Substitutions in a nanobody directed at an archaeal DUF371 domain

The site on this archaeal DUF371 domain-containing protein poses a problem of mixed chemistry. It is built mostly from loops, where arginines, acidic groups and hydroxyls lie among exposed aromatic rings and prolines. A binder has to cover the nonpolar surfaces while supplying partners for the polar groups that it shields from water. The binder here is a nanobody (VHH) of 118 residues. All structures and all effects on binding described below come from computation, and none from measurement.

Target sequence: MEFVIHAKGHENVRALHKTTLEITKETYLTPRGDCIIGVSADKSMQDFPEEFKEKIRKSKRIIVEIEVEGIKDVVIGRGDERLILSHPTDIVIRKSDFICPRTLMIKANKGAKDINREIVEKLKNGANLTFRIIVE

Starting nanobody sequence: QVQLQESGGGLVQAGGSLRLSCAGSGRIFDIFSVAWFRQAPGKEREFVSSIQWRNGITVYRDSVKGRFTIARDNAANAVYLQMNSLKPEDTAVYYCAAELYGVDPYYWGQGTQVTVSS

The predicted pose of the binder on its target:
């Protein structure tokens, strides 16, 4: 089962945060938002079908594919029964096990700093981003 | 460093109300959000409600929607949690937490006990 979100880069994308990675429906970004790789997302976790939310909560392996202009990067993490999955704008991947309304998945193998720098440079130039969430 | 202090806990009868306060001090100018969490004995800490500073977005745990209201008081540099129609299952230590810059780590208060008797 998968869910696809389209977002955009932004000139202030830095992708330097060590332990988190984020996309958001918000349209603005300052350099302080160093976990954010995409803005103006077309969907949020409020748009997840309830069946998809349940699969996320029970999954021990969640795959997020990040694609920009034909270049892919992959982030792998897990769900948790405590995940809320209802934040209206923000989607956060965490290397830690911290759970709040913004958390999509925990124990991820990558934060923003780990994302392919070629992708990050394209995002700084405003390139489109595909954020694909795959639950097996 | 941010320091958070909860207050307003206590003992209340089922159906009653309490108002919790979370006051911040220190490096509080860059707060992204404040959240309330709670932990009952023998259970894991769970999310209750949050408010984002800039845009005012609030989120509630489903079991408290319509009963609890989170609000910011800019003048007091504080966040309140108004808890109405309290139930025994709301009994827990309530913690406030602040998120600076939109990322980990969270800064935590020491907690305030809420006990709802039947």
């Amino acid at each position: 089962m998968e869910f696809v979100i389209h977002a955009k880069g932004h000139e202030n994308v830095r992708a330097l945060h060590k332990t988190t990675l984020e996309i958001t429906k918000e349209t603005y970004l300052t350099p302080r938002g160093d976990c954010i790789i995409g803005v103006s997302a077309d969907k949020s976790m409020q748009d997840f079908p309830e069946e998809f939310k349940e699969k996320i909560r029970k999954s021990k392996r969640i795959i997020v594919e990040i694609e920009v202009e034909g270049i892919k990067d992959v982030v792998i993490g897990r769900g948790d029964e405590r995940l809320i999955l209802s934040h209206p704008t923000d989607i956060v991947i965490r290397k830690s096990d911290f759970i709040c309304p913004r958390t999509l998945m925990i124990k991820a193998n990558k934060g923003a700093k780990d994302i392919n720098r070629e992708i990050v440079e394209k995002l700084k130039n405003g390139a489109n981003l595909t954020f694909r969430i795959i639950v097996e | 460093q941010v320091q958070l202090q909860e207050s307003g806990g206590g003992l209340v009868q089922a159906g009653g109300s309490l108002r919790l306060s979370c006051a911040g001090s220190g490096r509080i100018f860059d707060i992204f959000s404040v959240a309330w969490f709670r932990q009952a004995p023998g259970k894991e800490r769970e999310f209750v409600s949050s408010i984002q500073w800039r845009n005012g977005i609030t989120v509630y745990r489903d079991s408290v929607k319509g009963r609890f209201t989170i609000a910011r008081d800019n003048a007091a540099n504080a966040v309140y949690l108004q808890m109405n129609s309290l139930k025994p299952e709301d009994t827990a230590v309530y913690y406030c937490a602040a998120e600076l810059y939109g990322v980990d780590p969270y800064y935590w208060g020491q907690g305030t006990q809420v006990t709802v008797s039947s």

Residues are numbered sequentially along each chain, without an antibody numbering scheme. In the starting model, CDR1 of the nanobody meets the target's Arg32 and Arg102, and CDR2 meets its Glu26, Tyr28, His87, Pro88 and Pro101. CDR3 reaches the target's Arg32, Phe98 and Arg102, while framework residues touch Arg82, Ile84, Phe98 and Pro101. Each mutant is made from, and compared with, the best design so far, called the parent.

(1) According to the prediction, W53M makes the binder no better or worse at holding the target. Neither tryptophan nor methionine at this CDR2 position keeps a stable contact with the target, which probably explains why the large ring is dispensable. Elsewhere, the binder's Tyr106 gains a hydrogen bond and packing with the target's Arg94, without evident benefit. The starting design remains the parent.

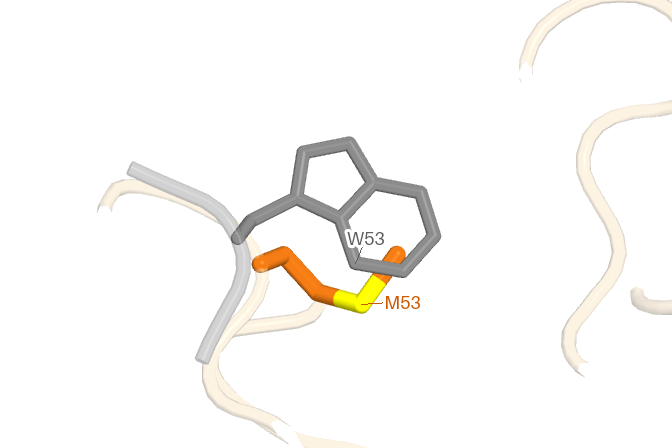
W53M, with no target residue near enough to draw; in all close-ups the old side chain is gray, the new one orange and target residues blue. The close-ups each come from a single predicted structure, whose polar contacts are dashed; only those that persist from model to model count as bonds in the text.

(2) It would seem that Y101R+D104Q, both in CDR3, leaves predicted affinity lower. The binder's Tyr101 lies against the target's Arg32, whereas Arg101 lies against Glu26, Tyr28 and Ile36 and bonds to the Tyr28 backbone. The binder's Asp104 only grazes the target's His17 and Thr19, whereas Gln104 contacts His17 and Thr20 and hydrogen bonds to Arg94. These gains come with losses: the binder's Arg54, Asn55 and Glu44 give up contacts with the target's Tyr28, Glu26 and Arg82, respectively. The new arginine may compete with CDR2 for the same patch, but the two substitutions cannot be separated. Neither is kept.

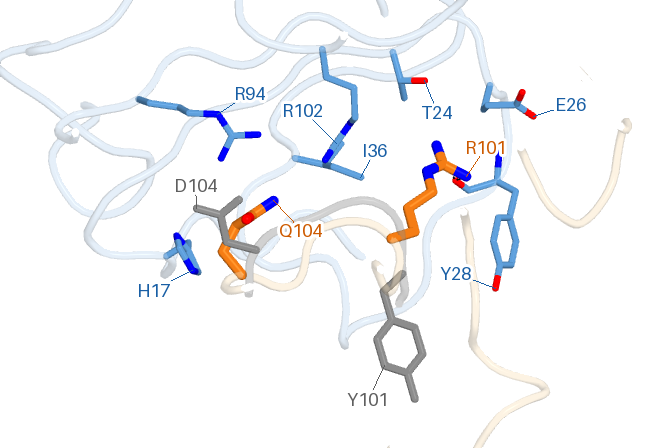
Y101R+D104Q, with the old binder laid onto the new pose, among target residues including His17, Glu26, Tyr28, Ile36 and Arg94.

(3) For binding to the target, Q52E is predicted to be inconsequential. Glutamine and glutamate at this CDR2 position both hydrogen bond to the target's His87. The glutamate also brings a negative charge close to the target's Asp90, which may cancel any advantage of a charged partner for the histidine. The parent keeps Gln52.

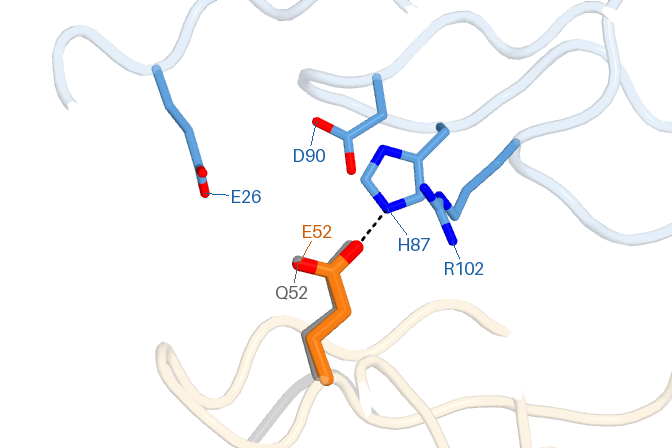
Q52E beside the target's Glu26, His87, Asp90 and Arg102.

(4) R54S+D104T in the binder is expected to lower affinity for the target. In CDR2, Arg54 both hydrogen bonds to the target's Tyr28 and lies against it, while the short Ser54 retains only the bond. In CDR3, Thr104 brushes the target's His17 and is as peripheral as the aspartate it replaces. The binder's Gln52 also loses its bond to the target's His87, although Tyr106 picks up Arg94. Reduced cover of Tyr28 is a plausible cost, but neither substitution is tested alone. The pair is discarded.

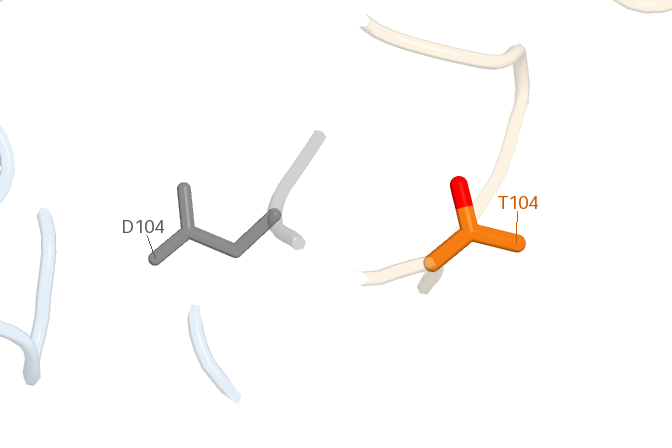
D104T, with the old binder laid onto the new pose and no target residue near enough to draw.

(5) Y101W, when placed in the parent, leaves modelled binding where it was. Tryptophan preserves the tyrosine's packing against the target's Arg32 and extends it to Gly33. Either aromatic ring offers a suitable face to an arginine, and the extra surface apparently adds little. Tyr101 stays.

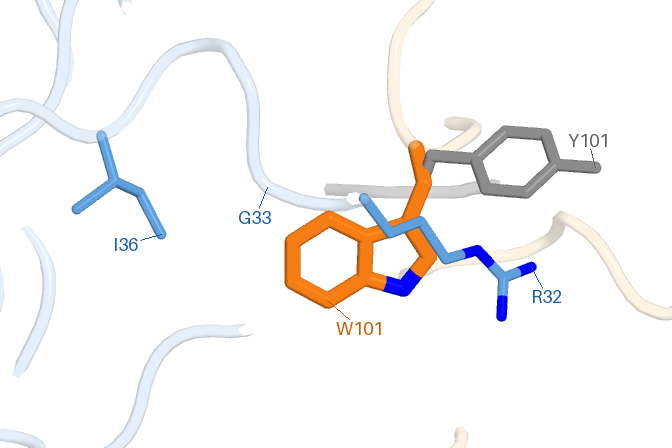
Y101W beside the target's Arg32, Gly33 and Ile36.

(6) According to the prediction, D104W makes the binder worse at holding the target. The parent's Asp104 makes only glancing contact with the target's His17 and Thr19. The tryptophan cannot be placed with confidence, so no contacts can be assigned to it. A bulky ring may be hard to accommodate in these largely polar surroundings. The substitution is not kept.

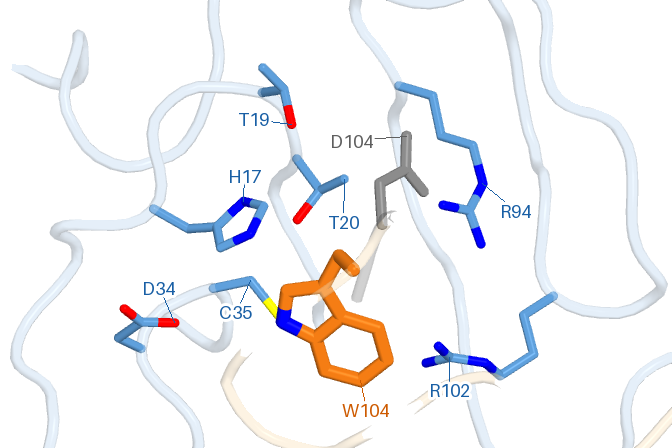
D104W near target residues including His17, Thr19, Thr20, Arg94 and Arg102.

(7) It would seem that R54H leaves predicted affinity higher. The binder's Arg54 hydrogen bonds to and packs against the target's Tyr28, and His54 does both with Glu26 as well as Tyr28. The compact imidazole combines polar nitrogens with a flat face, which may suit this pairing of an acid and an aromatic ring better than a long, flexible arginine does. The R54H mutant becomes the parent.

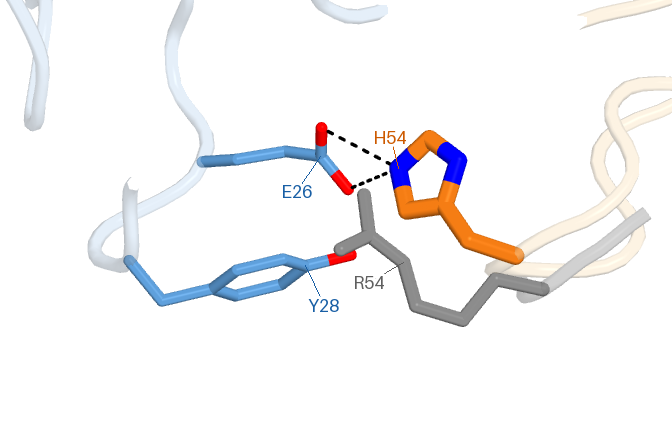
R54H beside the target's Glu26 and Tyr28.

(8) For binding to the target, P105G is predicted to be strongly beneficial. Pro105 in CDR3 has no persistent target contact, and Gly105 merely skims the target's Phe98, so direct contact cannot account for the gain. The changes lie elsewhere: the binder's Ile57, Val59 and Glu99 gain packing on the target's Thr89, His87 and Phe98, respectively. Meanwhile, the binder's Phe29 loses a backbone hydrogen bond to the target's Arg32, Phe37 leaves Phe98, and Glu44 loses its salt bridge with Arg82. Proline restricts the backbone and glycine frees it, so the likely explanation is that CDR3 relaxes and lets the nanobody seat differently. P105G joins R54H in the parent.

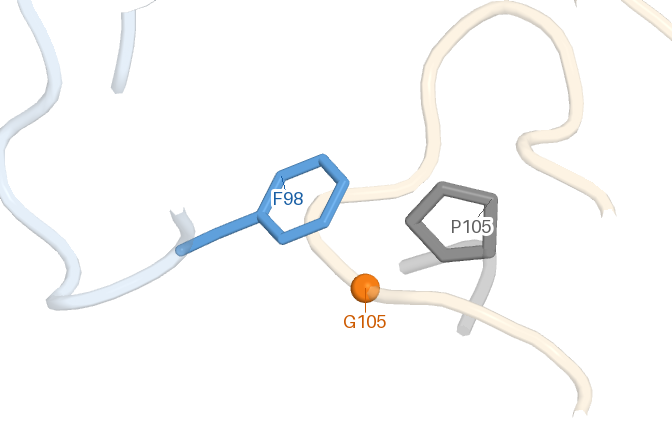
P105G beside the target's Phe98, with the old binder laid onto the new pose.

(9) I57V in the binder is expected to leave affinity for the target intact. Ile57 in CDR2 spans the target's His87, Pro88 and Thr89, while valine, one carbon smaller, reaches only Pro88. This suggests that the nonpolar contact with the proline is sufficient here. With no advantage to valine, Ile57 is retained.

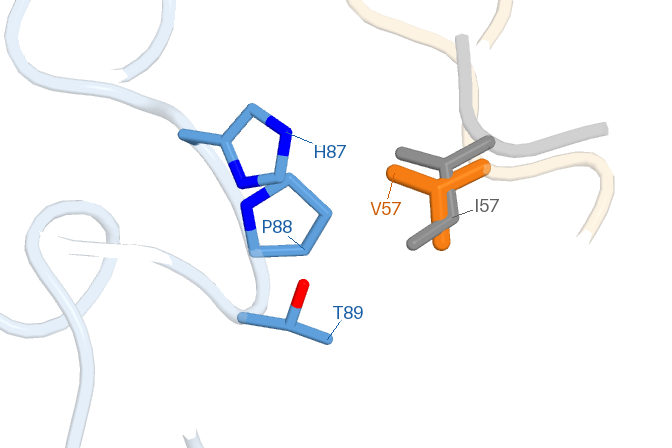
I57V beside the target's His87, Pro88 and Thr89.

(10) S50P, when placed in the parent, shifts modelled binding sharply for the worse. Ser50 in CDR2 scarcely reaches the target's Pro101, and proline packs against it. The binder's His54 and Asp104 also gain packing on the target's Glu26 and Thr20. However, the binder's Ile57, Glu99 and Asp104 lose packing on His87, Cys100 and Ser96, respectively. Position 50 normally lies in a β-strand of the nanobody, where proline removes a backbone hydrogen bond donor, so distortion of the binder may outweigh the added contact. Ser50 is kept.

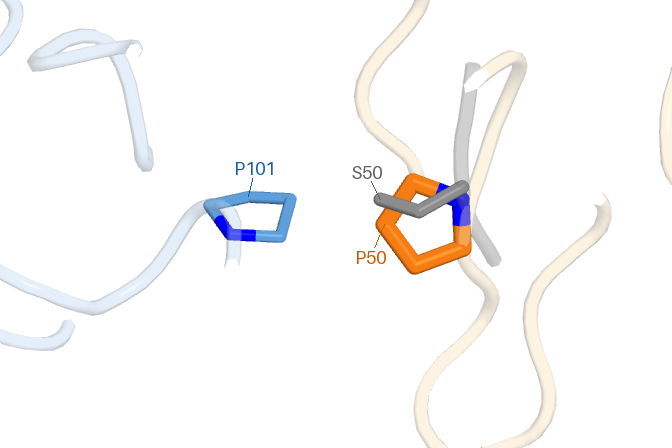
S50P beside the target's Pro101.

(11) According to the prediction, F32L makes the binder no better or worse at holding the target. Phenylalanine and leucine at this CDR1 position both rest against the target's Arg102. The contact therefore appears to depend on nonpolar bulk more than on an aromatic ring. The parent is unchanged.

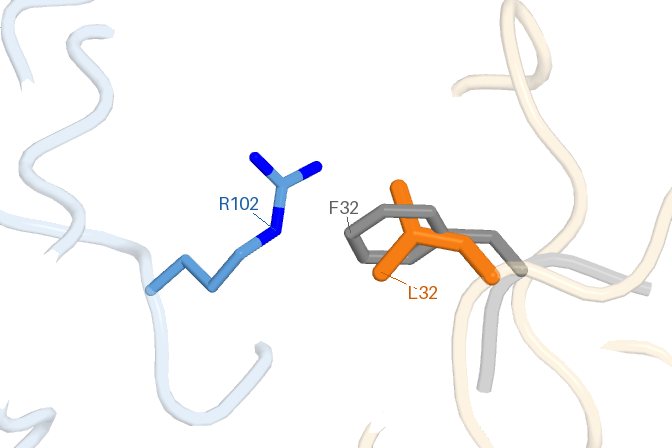
F32L beside the target's Arg102.

(12) It would seem that Y106F leaves predicted affinity much lower. Both rings at this CDR3 position pack on the target's Phe98 and Cys100, so the residue's own contacts do not explain the loss. Removing the hydroxyl does coincide with wider loosening, as the binder's Val59, Glu99 and Asp104 lose packing on the target's His87, Cys100 and Ser96, respectively. The hydroxyl may help to position the loop, although this is uncertain. Tyr106 is retained.

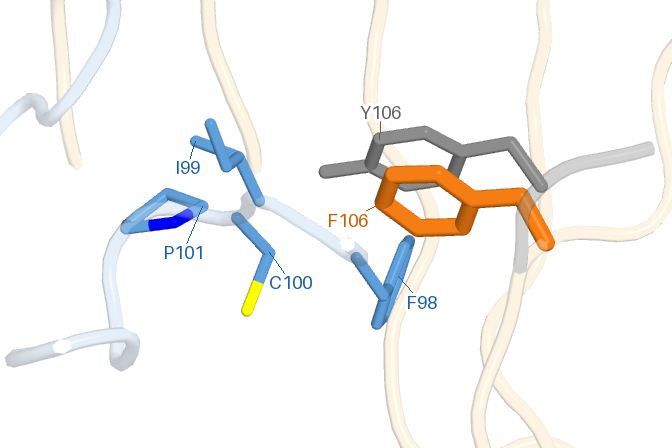
Y106F beside the target's Phe98, Ile99, Cys100 and Pro101.

(13) For binding to the target, W53M+D104E is predicted to be beneficial. Position 53 again stays clear of the target with either side chain. In the present parent, Asp104 is no longer peripheral: it forms a salt bridge with the target's Arg94, hydrogen bonds to Ser96 and packs on Ser96 and Phe98. Glu104 keeps the salt bridge, the Ser96 bond and the Phe98 contact, and its longer side chain also bonds to Thr19 and packs on Thr20. The binder's Tyr106 loses contact with the target's Cys100. Since W53M alone has no clear effect in mutant 1, the glutamate's reach is the likelier source of the gain, though that test uses an earlier parent. Both substitutions are carried forward.

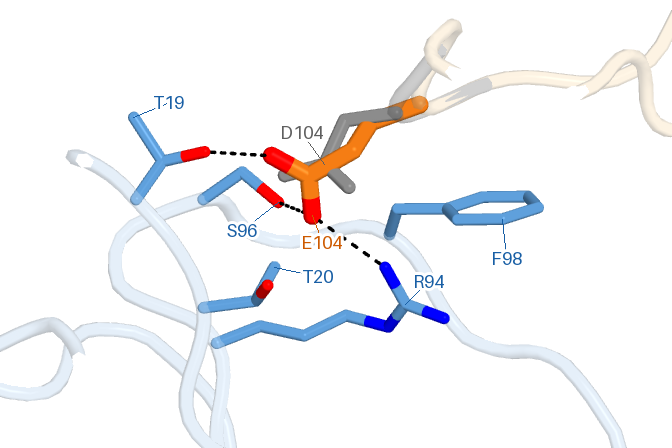
D104E among the target's Thr19, Thr20, Arg94, Ser96 and Phe98.

(14) Y106D in the binder is expected to lower affinity for the target greatly. Aspartate still touches the target's Phe98, but it offers a small, charged group in place of a broad ring, and the nanobody shifts on the target. The binder's Phe29 and Asp30 engage the target's Arg32, and Phe37 returns to Phe98. The binder's Ile57 and Val59 lose packing on His87, and Glu99 loses it on Phe98. This partly reverses the rearrangement seen with P105G. Taken with Y106F, the result suggests that both the ring and the hydroxyl help maintain the favored pose. The substitution is rejected.

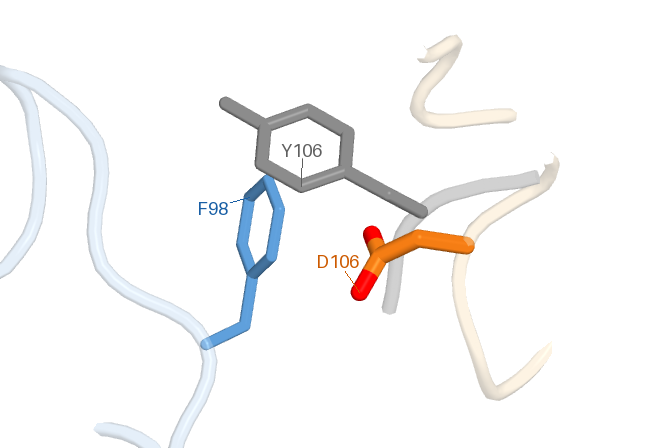
Y106D beside the target's Phe98, with the old binder laid onto the new pose.

(15) Y101W+E104L, when placed in the parent, shifts modelled binding very unfavorably. The binder's Tyr101 now only grazes the target's Arg32, and tryptophan restores packing there. Leu104 packs on the target's Ser96 and Phe98, but cannot reproduce the glutamate's salt bridge with Arg94 or its hydrogen bonds to Thr19 and Ser96. Y101W alone is neutral in mutant 5, albeit in an earlier parent, so the loss of these polar interactions is the more probable cause. Neither substitution is kept.

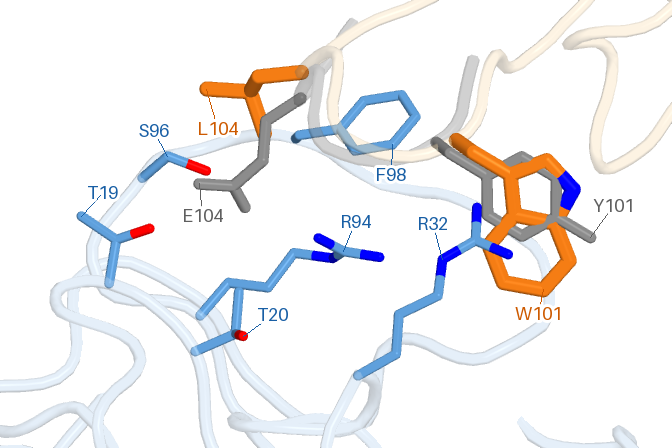
Y101W+E104L among the target's Thr19, Thr20, Arg32, Arg94, Ser96 and Phe98.

The best design overall is mutant 13, which carries W53M+R54H+D104E+P105G. Its predicted binding is far better than that of the starting nanobody, and its interface is modelled with confidence.

Final nanobody sequence: QVQLQESGGGLVQAGGSLRLSCAGSGRIFDIFSVAWFRQAPGKEREFVSSIQMHNGITVYRDSVKGRFTIARDNAANAVYLQMNSLKPEDTAVYYCAAELYGVEGYYWGQGTQVTVSS

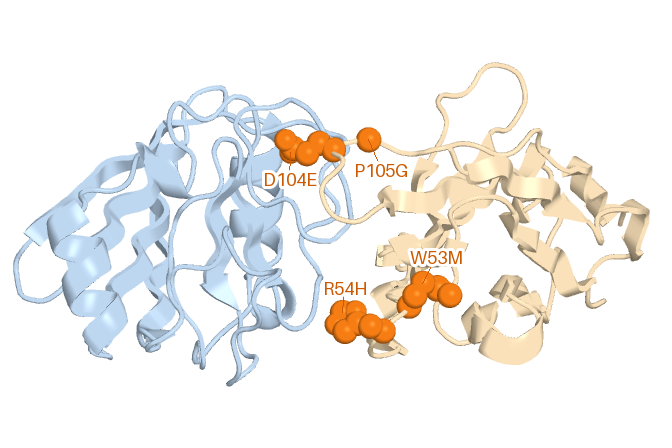
The final complex, with the target pale blue, the binder pale orange and the side chains that differ from the start shown as orange spheres.

The predictions favor a binder whose CDR3 supplies acidic partners for the target's arginines while covering Phe98. The binder's Glu99 forms salt bridges with Arg94 and Arg102, and Glu104 pairs with Arg94 while bonding to Thr19 and Ser96. Both lie against the target's Phe98, as does the binder's Tyr106. Glycine at binder position 105 appears to permit this arrangement, and tyrosine is favored at 106 over both phenylalanine and aspartate.

Around this core, the models place the binder's nonpolar Phe47, Ile57 and Val59 over the target's Ile84, His87, Pro88, Thr89 and Pro101, with Gln52 and Asn55 hydrogen bonding to His87 and Glu26. Histidine is favored over arginine at binder position 54, although its contacts are not prominent in the final model. Conservative substitutions are tolerated at binder positions 32, 52, 53 and 57, and either tyrosine or tryptophan serves at 101 in the starting design. The predictions argue against proline at binder positions 50 and 105, replacement of Tyr106, and bulky nonpolar side chains at 104, even where such changes add local packing.